# Mutations in an antibody Fv directed at a carrier domain-containing protein

The target was a carrier domain-containing protein with the sequence: MSLSKDKMRADIAEALEIAPEEITDEANLFDLGLDSMRLMSLVMTWQDEGEEGDLSEIWEHQTFGAWWGVVAAQRAGA

The starting Fv, numbered sequentially along each chain, was: VH: QITLKESGPTLVKPTQTLTLTCTFSGFSLDIGSIGLSWIRQPPGKALEWLALINYLGLQINNPSLKSRLTVTKDTSKNQVVLTMTNMDPVDTATYYCARNGRNLEVDYWGQGTLVTVSS VL: DIQMTQSPSSLSTSVGDRVTITCRASQGISNSLAWYQQKPGKAPKLLIYEASTLQSGVASRFSGSGSGTDFTFTISSLQPEDVATYFCQQHFIFPLTFGQGTKLEIK

Predicted starting complex, target first:
């Protein structure tokens, strides 16, 4: 099952205990309180649910839009 | 009893590639372990975290060294391998293999291996 | 990257004295801070994680406190075997980063 942008936003919002509407493309996720333990858990969850891309580049970015860009780029090259 | 041991060359020439192997026992990267890190310490200087690999093969590299680092694992041998390209004298350091606990604290360290980069 | 700044850089005191070392993070890290002891020629040893949780097998004279950006490590009564360099490390966000250390000596 492939990760959608809406599911990514919802999963991050749930991990941060905030409304999904607070996660705009420009939102800095670490300013919103995301830490690396939570990010690792999210990535592992997405990989367990069937996301097949290499998401290691995601740690180089801080905004939600950039994170979705990493996922979208993996599908273009799959 | 948890143990980690680094092995590999102790002398490397500038521009060469360093390959270090961590052999560990007393835990498995196959079951719920957060990860295993490579950390280095130049003589008389602060520790620098290099990279982590977890049991699913997710690799996280220090961005300052990203293009130079590769970490791979062989879970059947309880080994993790660090490869670092284009070595320079400033990379002279003791290199540690270490386990990350549940919260990413480093709870067990290998004894370390000094790698000297010199012409 | 989160910069970790330790104070003091070195400290000389007497057996039995209370030792205090501080660590400041360049941004909030909640309680995600660890303290290590490193004796000359040896690997670091974890003493404390999550700011105040004592690692199993570590003597009770070691303690930690703080949250956010300001953290304190304390040895309640210095023993001869505590001569070492002490490091803080944030475990909040990658890359994991360490303080530059505090060298502890006995007068």
């Amino acid at each position: 099952m492939s990760l959608s942008k809406d599911k990514m936003r919802a999963d991050i919002a749930e991990a941060l205990e905030i409304a999904p509407e607070e996660i705009t493309d420009e939102a800095n996720l670490f300013d919103l309180g995301l830490d690396s333990m939570r990010l690792m858990s999210l990535v592992m969850t997405w990989q367990d649910e069937g996301e097949e891309g290499d998401l290691s580049e995601i740690w180089e970015h801080q905004t939600f839009g950039a994170w979705w860009g990493v996922v979208a780029a993996q599908r273009a090259g799959a | 009893q948890i143990t980690l041991k680094e092995s590999g060359p102790t002398l490397v020439k500038p521009t060469q590639t360093l390959t270090l192997t961590c052999t560990f026992s007393g835990f498995s990267l196959d079951i719920g372990s957060i990860g295993l890190s490579w950390i280095r310490q130049p003589p008389g200087k602060a520790l620098e975290w290099l990279a982590l690999i977890n049991y699913l093969g997710l690799q996280i590299n220090n961005p300052s060294l990203k293009s130079r680092l590769t970490v791979t694992k062989d879970t059947s041998k309880n080994q993790v391998v660090l490869t670092m390209t284009n070595m320079d004298p400033v990379d002279t350091a003791t290199y540690y293999c270490a386990r990350n606990g549940r919260n990413l604290e480093v709870d067990y360290w290998g004894q370390g291996t000094l790698v000297t980069v010199s012409s | 990257d989160i910069q970790m700044t330790q104070s003091p850089s070195s400290l000389s005191t007497s057996v039995g004295d209370r030792v205090t070392i501080t660590c400041r993070a360049s941004q909030g890290i909640s309680n995600s801070l660890a303290w290590y002891q490193q004796k000359p020629g040896k690997a670091p040893k974890l003493l404390i994680y999550e700011a105040s949780t004592l690692q199993s097998g570590v003597a009770s004279r070691f303690s930690g406190s703080g949250s956010g950006t300001d953290f304190t490590f304390t040895i309640s009564s210095l023993q001869p075997e505590d001569v070492a360099t002490y490091f803080c490390q944030q475990h909040f966000i990658f890359p994991l980063t360490f303080g530059q250390g505090t060298k502890l000596e006995i007068k």

All structures and binding outcomes were computed predictions, not measurements.

## Heavy-chain Y55I/L56I and light-chain F92W/I93V

According to the structural model, heavy-chain Y55I/L56I with light-chain F92W/I93V decreased binding relative to the starting Fv. Heavy-chain Tyr55 and Leu56, in CDR-H2, had rested against target Met44. In CDR-L3, light-chain Phe92 had contacted target Asp35 and hydrogen-bonded to the target Ser36 backbone, while light-chain Ile93 had touched target Phe30. The variant could not be placed reliably, so the cause remained unclear. The starting Fv remained the current lead.

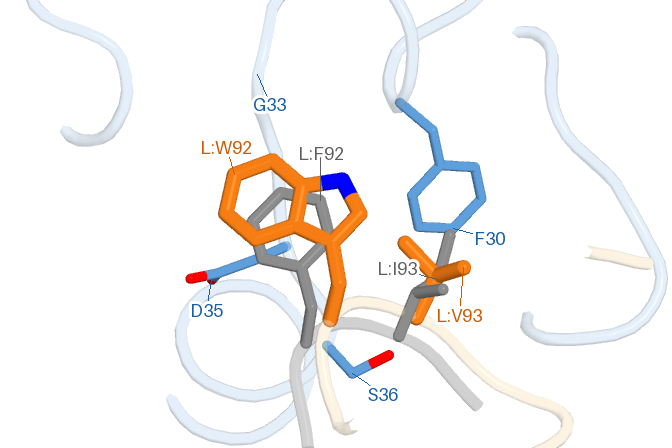
Light-chain F92W/I93V near target Phe30, Asp35 and Ser36, with old side chains in gray, new ones in orange and target residues in blue. Here and below, any dashes link polar atoms that lie close in one sampled model; the text goes by what most predictions agree on, which may be fewer bonds.

## Heavy-chain I34L/I60V

Heavy-chain I34L/I60V was evaluated next and was predicted to bind about as tightly as the current lead. In CDR-H1, Leu34 reached target Met40 and Met44, whereas isoleucine had made no consistent contact. In CDR-H2, the smaller Val60 still met target Trp59. The added hydrophobic contact brought no evident net benefit, and the pair was not retained.

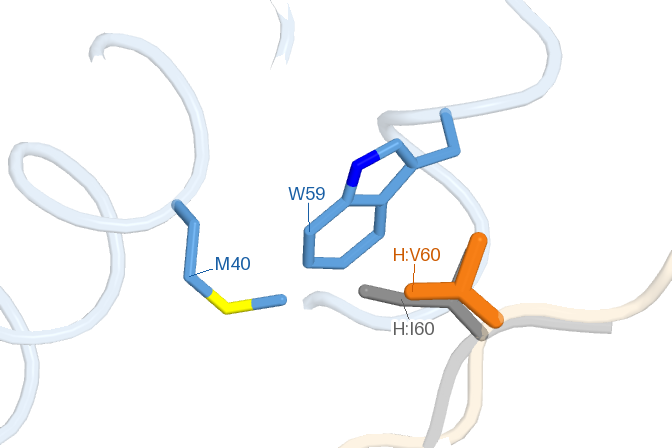
Heavy-chain I60V beside target Met40 and Trp59.

## Heavy-chain Q59Y/I60L

When CDR-H2 was modified by heavy-chain Q59Y/I60L, predicted affinity fell. Heavy-chain Gln59 had only grazed target Ser56, and heavy-chain Ile60 had lain against target Trp59. An aromatic ring beside a differently branched neighbor may have fitted this surface poorly, but no dependable binding geometry emerged to support that inference.

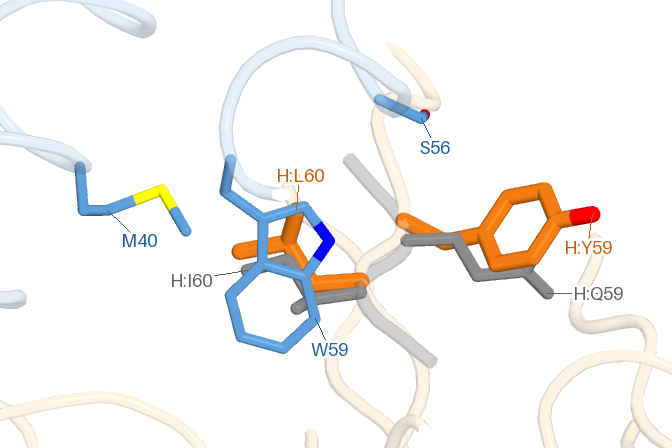
Heavy-chain Q59Y/I60L with target Met40, Ser56 and Trp59.

## Light-chain L96F

According to the prediction, light-chain L96F made the Fv better at holding the target. Leu96, in CDR-L3, had lacked a stable target contact, whereas the larger phenylalanine reached target Ser36 at the start of a helix. The backbones of light-chain His91 and heavy-chain Gln59 gained hydrogen bonds to target Ser36 and Ser56, respectively, and heavy-chain Pro63 met target Trp59.

In exchange, light-chain Phe94 lost its backbone hydrogen bond to target Ser36, light-chain Ile93 left target Phe30, and heavy-chain Leu58 left target Trp59. The new ring probably filled a gap and adjusted how the target sat. This design became the current lead.

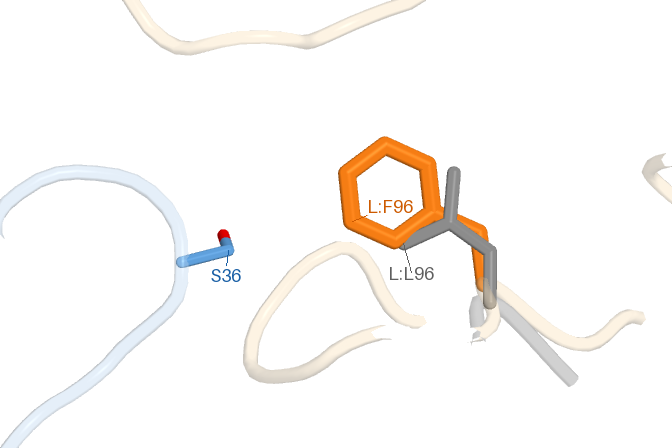
Light-chain L96F next to target Ser36.

## Heavy-chain I60V and light-chain S32H

The mutant combining heavy-chain I60V with light-chain S32H looked like an improvement in the model. Light-chain Ser32, in CDR-L1, had made no persistent contact, but histidine lay against target Asp35 and hydrogen-bonded to it, plausibly because the longer polar side chain could reach this acidic loop residue. Heavy-chain Val60 preserved the contact with target Trp59.

Elsewhere, heavy-chain Leu58 regained target Trp59, heavy-chain Leu104 reached target Met37, and light-chain Phe92 met target Phe30. Heavy-chain Leu58 and Gln59 lost interactions with target Ser56, as did heavy-chain Pro63 with target Trp59. Neither mutation was tested alone, and both were carried forward.

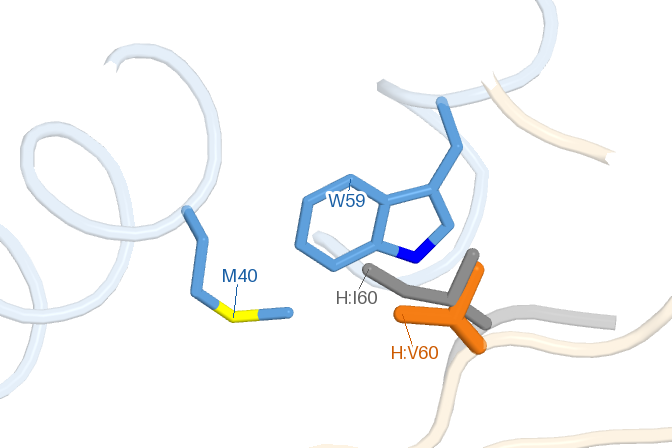
Heavy-chain I60V with target Met40 and Trp59.

## Heavy-chain L56W/L104I and light-chain F92V/F94I

The variant with heavy-chain L56W/L104I and light-chain F92V/F94I was expected to bind far less tightly than the current lead. Light-chain Phe92 had covered target Phe30 and Asp35, and light-chain Phe94 had spanned target Ser36, Leu39, Met40 and Trp59. Heavy-chain Leu56 had met target Met44, and heavy-chain Leu104 target Ser36 and Met37. Removing both rings probably sacrificed broad packing, although the variant's placement was too uncertain to confirm this.

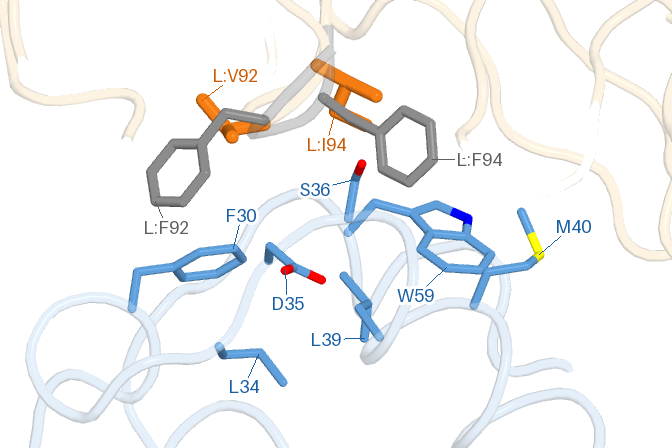
Light-chain F92V/F94I laid onto the earlier design's pose, near target Phe30, Asp35, Ser36, Leu39, Met40 and Trp59.

## Heavy-chain L58V

In the structural model, heavy-chain L58V greatly decreased binding. Leucine had bridged target Val43 and Trp59, but valine, one carbon shorter, reached only Val43. Contacts also disappeared between heavy-chain Leu104 and target Met37, light-chain Phe92 and target Phe30, and light-chain Ile93 and target Gln62. This suggested that the leucine had helped seat the target against both chains.

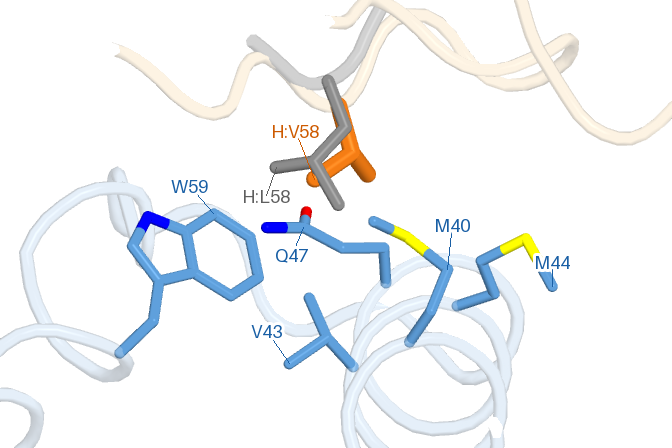
Heavy-chain L58V among target Met40, Val43, Met44 and Trp59.

## Heavy-chain L58V/R102P

Evaluation of heavy-chain L58V/R102P gave a much looser predicted binder than the current lead. Heavy-chain residue 58 exchanged target Val43 and Trp59 for Met40 and Met44. In CDR-H3, Pro102 only brushed target Met37, as arginine had. Proline, which restricts backbone flexibility, did not appear to compensate for the shorter side chain at position 58.

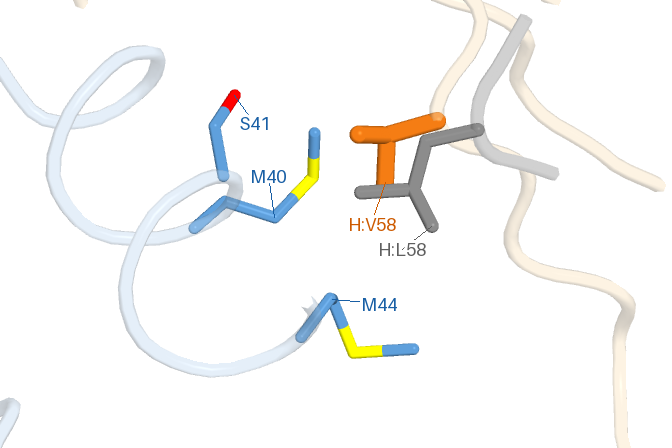
Heavy-chain L58V near target Met40, Ser41 and Met44, with the old binder laid onto the new pose.

## Heavy-chain L58D/R102S and light-chain I93L/F94Y

With heavy-chain L58D/R102S and light-chain I93L/F94Y, computed affinity fell sharply, and the Fv docked differently. Heavy-chain Asp58 hydrogen-bonded to target Ser41 and touched Met44, while heavy-chain Ser102 met target Asp35 and bonded to the backbone of target Ser36 and Met37. Light-chain residue 93 moved from target Phe30 and Gln62 to Trp59, and light-chain Tyr94 retained only target Met40. The new polar interactions apparently did not make up for the original hydrophobic packing.

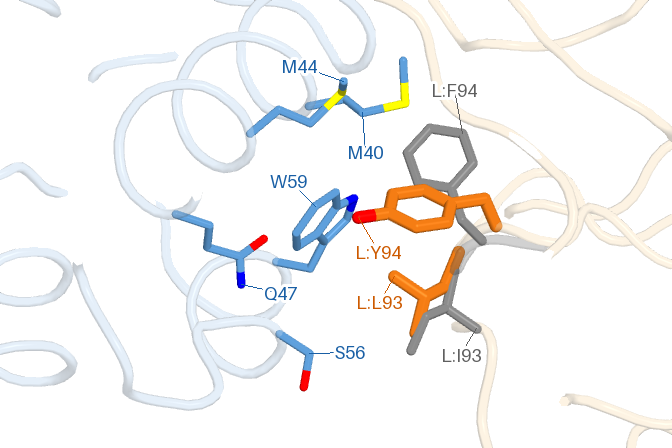
Light-chain I93L/F94Y near target Met40, Met44 and Trp59, with the old binder laid onto the new pose.

## Heavy-chain I34L/L56K/L58A and light-chain I93S

Heavy-chain I34L/L56K/L58A with light-chain I93S looked like a step backward in the prediction. Heavy-chain Lys56 traded target Met44 for contact with Gln47 and a salt bridge with Asp48, while heavy-chain Leu34 settled against target Met44. Neighboring CDR-H2 residues gained hydrogen bonds. However, heavy-chain Ala58 no longer packed against target Val43 and Trp59, and light-chain residues 92 and 93 both lost target Phe30. These nonpolar losses may have outweighed the polar gains.

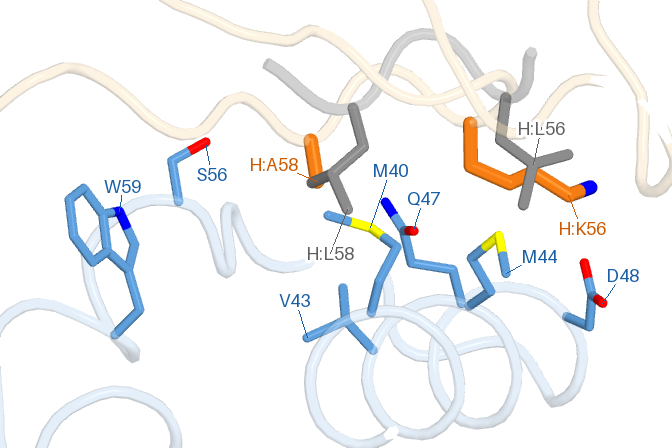
Heavy-chain L56K/L58A with target Val43, Met44, Gln47, Asp48 and Trp59.

## Heavy-chain L56K/L58V/V106M and light-chain I93M

The variant with heavy-chain L56K/L58V/V106M and light-chain I93M was expected to bind more tightly than the current lead. Heavy-chain Lys56 kept target Met44 and added a salt bridge with target Asp48, consistent with a long aliphatic stem ending in a positive charge. Heavy-chain Val58 contacted target Met40 and Trp59. Light-chain Met93 retained target Phe30 but not Gln62, and heavy-chain residue 106 still made no regular contact.

L58V had been unfavorable alone, so its effect seemed to depend on context, perhaps on whether valine could still reach target Trp59. No single mutation could be credited, and all four entered the current lead.

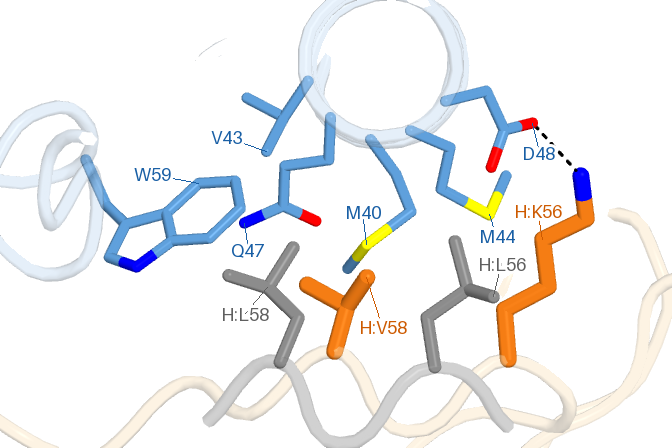
Heavy-chain L56K/L58V with target Met40, Met44, Asp48 and Trp59.

## Heavy-chain L104I

According to the structural model, heavy-chain L104I decreased binding. At this CDR-H3 position, isoleucine touched target Ser36 and Met37 just as leucine had, so the contacts did not explain the result. Branching closer to the backbone may have suited the loop less well.

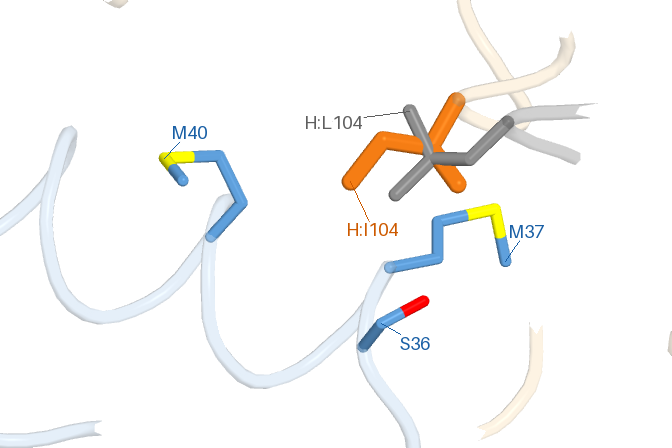
Heavy-chain L104I beside target Ser36, Met37 and Met40.

## Heavy-chain L104V

Heavy-chain L104V yielded a looser predicted binder than the current lead. Valine lost target Met37 and only skimmed target Ser36. Together with the isoleucine result, this suggested that leucine's shape mattered as well as its reach.

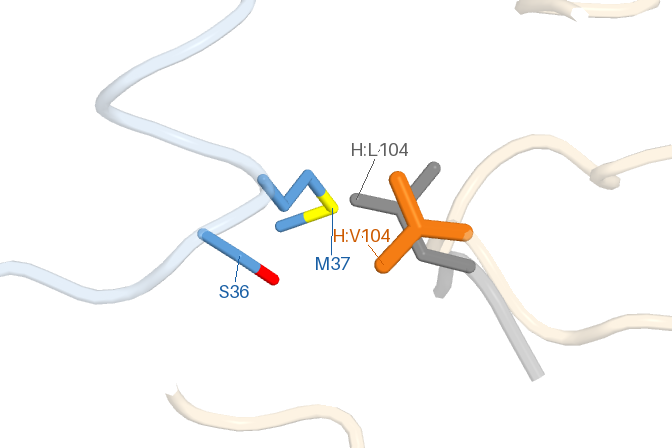
Heavy-chain L104V beside target Ser36 and Met37.

## Light-chain F92L/F94W

When CDR-L3 was modified by light-chain F92L/F94W, predicted affinity dropped steeply. Light-chain Leu92 kept target Asp35 and backbone hydrogen bonding to Ser36, but lost target Phe30. Light-chain Trp94 met the same target residues as phenylalanine had. Either the missing aromatic contact or the bulkier indole could have been responsible.

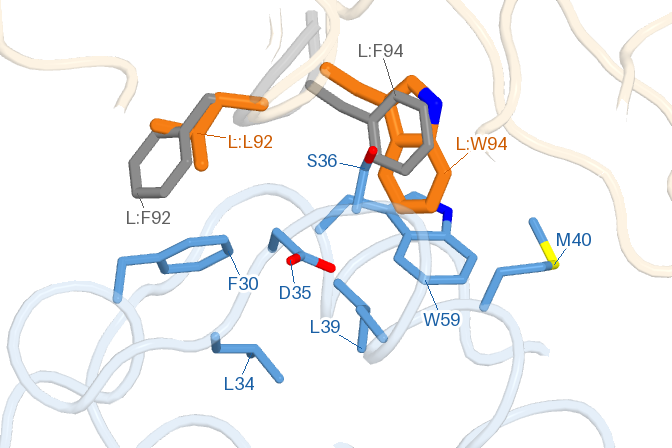
Light-chain F92L/F94W with target Phe30, Asp35, Ser36, Leu39, Met40 and Trp59.

## Light-chain N31S

According to the prediction, light-chain N31S made the Fv no better or worse at holding the target. Neither side chain at this CDR-L1 position engaged the target consistently, which probably explained the neutral outcome. The mutation was not retained.

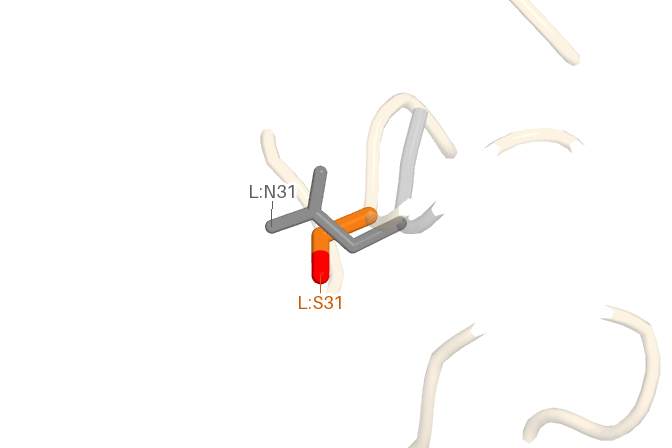
Light-chain N31S, with no target residue close enough to be drawn.

## Heavy-chain L52I/V60N

The heavy-chain L52I/V60N mutant looked like a large step backward in the model. In CDR-H2, Ile52 pressed against target Met40, which leucine had scarcely reached, and Asn60 remained against target Trp59. Heavy-chain Asn103 lost target Met37. Placing a polar amide against the indole may have carried a desolvation cost, although the two mutations were not separated.

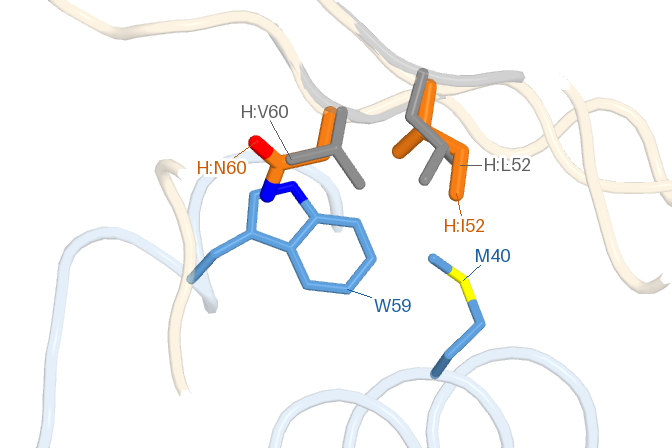
Heavy-chain L52I/V60N near target Met40 and Trp59.

## Heavy-chain V58Q/N103R and light-chain M93S/F96L

The variant with heavy-chain V58Q/N103R and light-chain M93S/F96L was expected to bind much less tightly than the current lead. In an altered binding orientation, heavy-chain Gln58 left target Met40 and Trp59 and hydrogen-bonded to target Ser41 and Thr45. Heavy-chain Arg103 lost target Met37, while light-chain Ser93 and Leu96 disengaged from target Phe30 and Ser36, respectively. Losing packing in both chains plausibly destabilized the earlier arrangement.

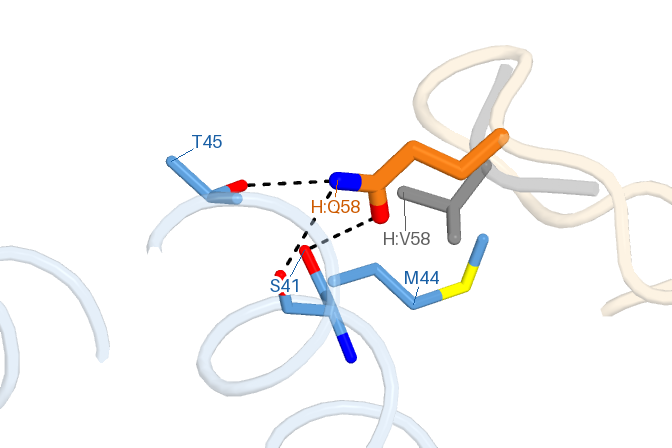
Heavy-chain V58Q near target Ser41, Met44 and Thr45, with the old binder laid onto the new pose.

## Light-chain F92W

In the structural model, light-chain F92W strongly decreased binding. Tryptophan preserved the contact with target Asp35 and the backbone hydrogen bond to target Ser36, but lost target Phe30. Leucine had lost the same contact, suggesting that this site required the particular size and shape of phenylalanine. The current lead was unchanged.

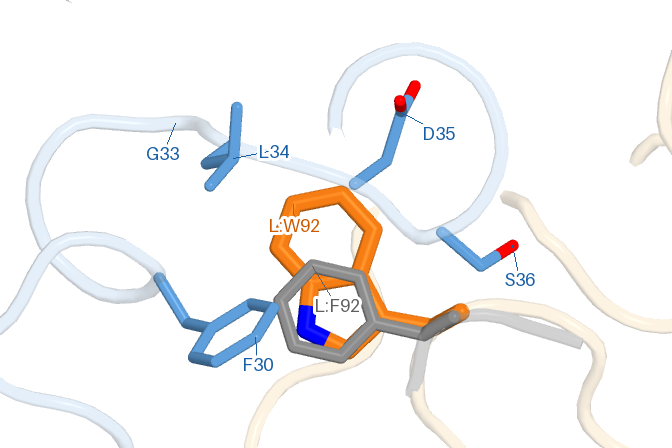
Light-chain F92W near target Phe30, Leu34, Asp35 and Ser36.

## Heavy-chain L56K/L58V/I60V/V106M and light-chain S32H/I93M/L96F

The best design overall carried these seven mutations. It was predicted to bind far better than the starting Fv, although confidence in its modelled interface was only moderate.

Its sequence was: VH: QITLKESGPTLVKPTQTLTLTCTFSGFSLDIGSIGLSWIRQPPGKALEWLALINYKGVQVNNPSLKSRLTVTKDTSKNQVVLTMTNMDPVDTATYYCARNGRNLEMDYWGQGTLVTVSS VL: DIQMTQSPSSLSTSVGDRVTITCRASQGISNHLAWYQQKPGKAPKLLIYEASTLQSGVASRFSGSGSGTDFTFTISSLQPEDVATYFCQQHFMFPFTFGQGTKLEIK

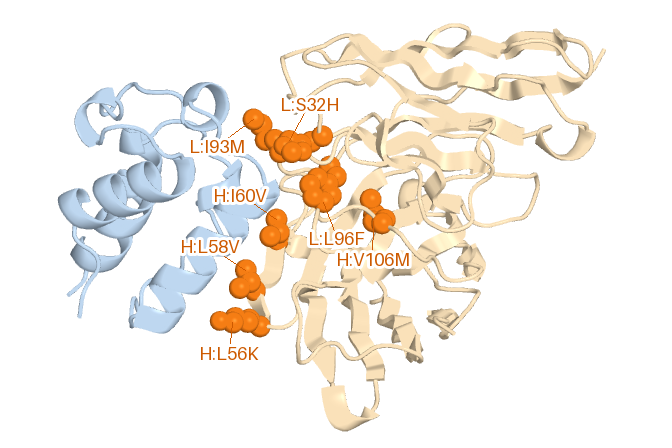
The whole final complex, with the target in pale blue, the binder in pale orange and side chains that differ from the start as orange spheres.

Around target Phe30, Asp35 and Ser36, the predictions favored a phenylalanine-rich CDR-L3. Light-chain Phe92 and Met93 covered target Phe30, light-chain Phe96 met target Ser36, and light-chain Phe94 extended across target Leu39, Met40 and Trp59. Hydrogen bonds ran from the backbone of light-chain residues 91 and 92 to target Ser36, and from light-chain His32 to target Asp35. At heavy-chain position 104, against target Ser36 and Met37, leucine was preferred to isoleucine or valine.

Across target Met40, Met44 and Trp59, the predictions favored nonpolar packing from CDR-H2. This meant aliphatic side chains at heavy-chain positions 58 and 60 that stayed in reach of target Trp59, with heavy-chain Tyr55 and Lys56 on target Met44 and the lysine also paired with target Asp48. They disfavored designs that replaced light-chain Phe92 or Phe94, or that put polar residues at heavy-chain positions 58 and 60 or light-chain position 93, although most of those mutations were tested only in combination. Designs that gained hydrogen bonds at the expense of this hydrophobic packing were predicted to bind less well.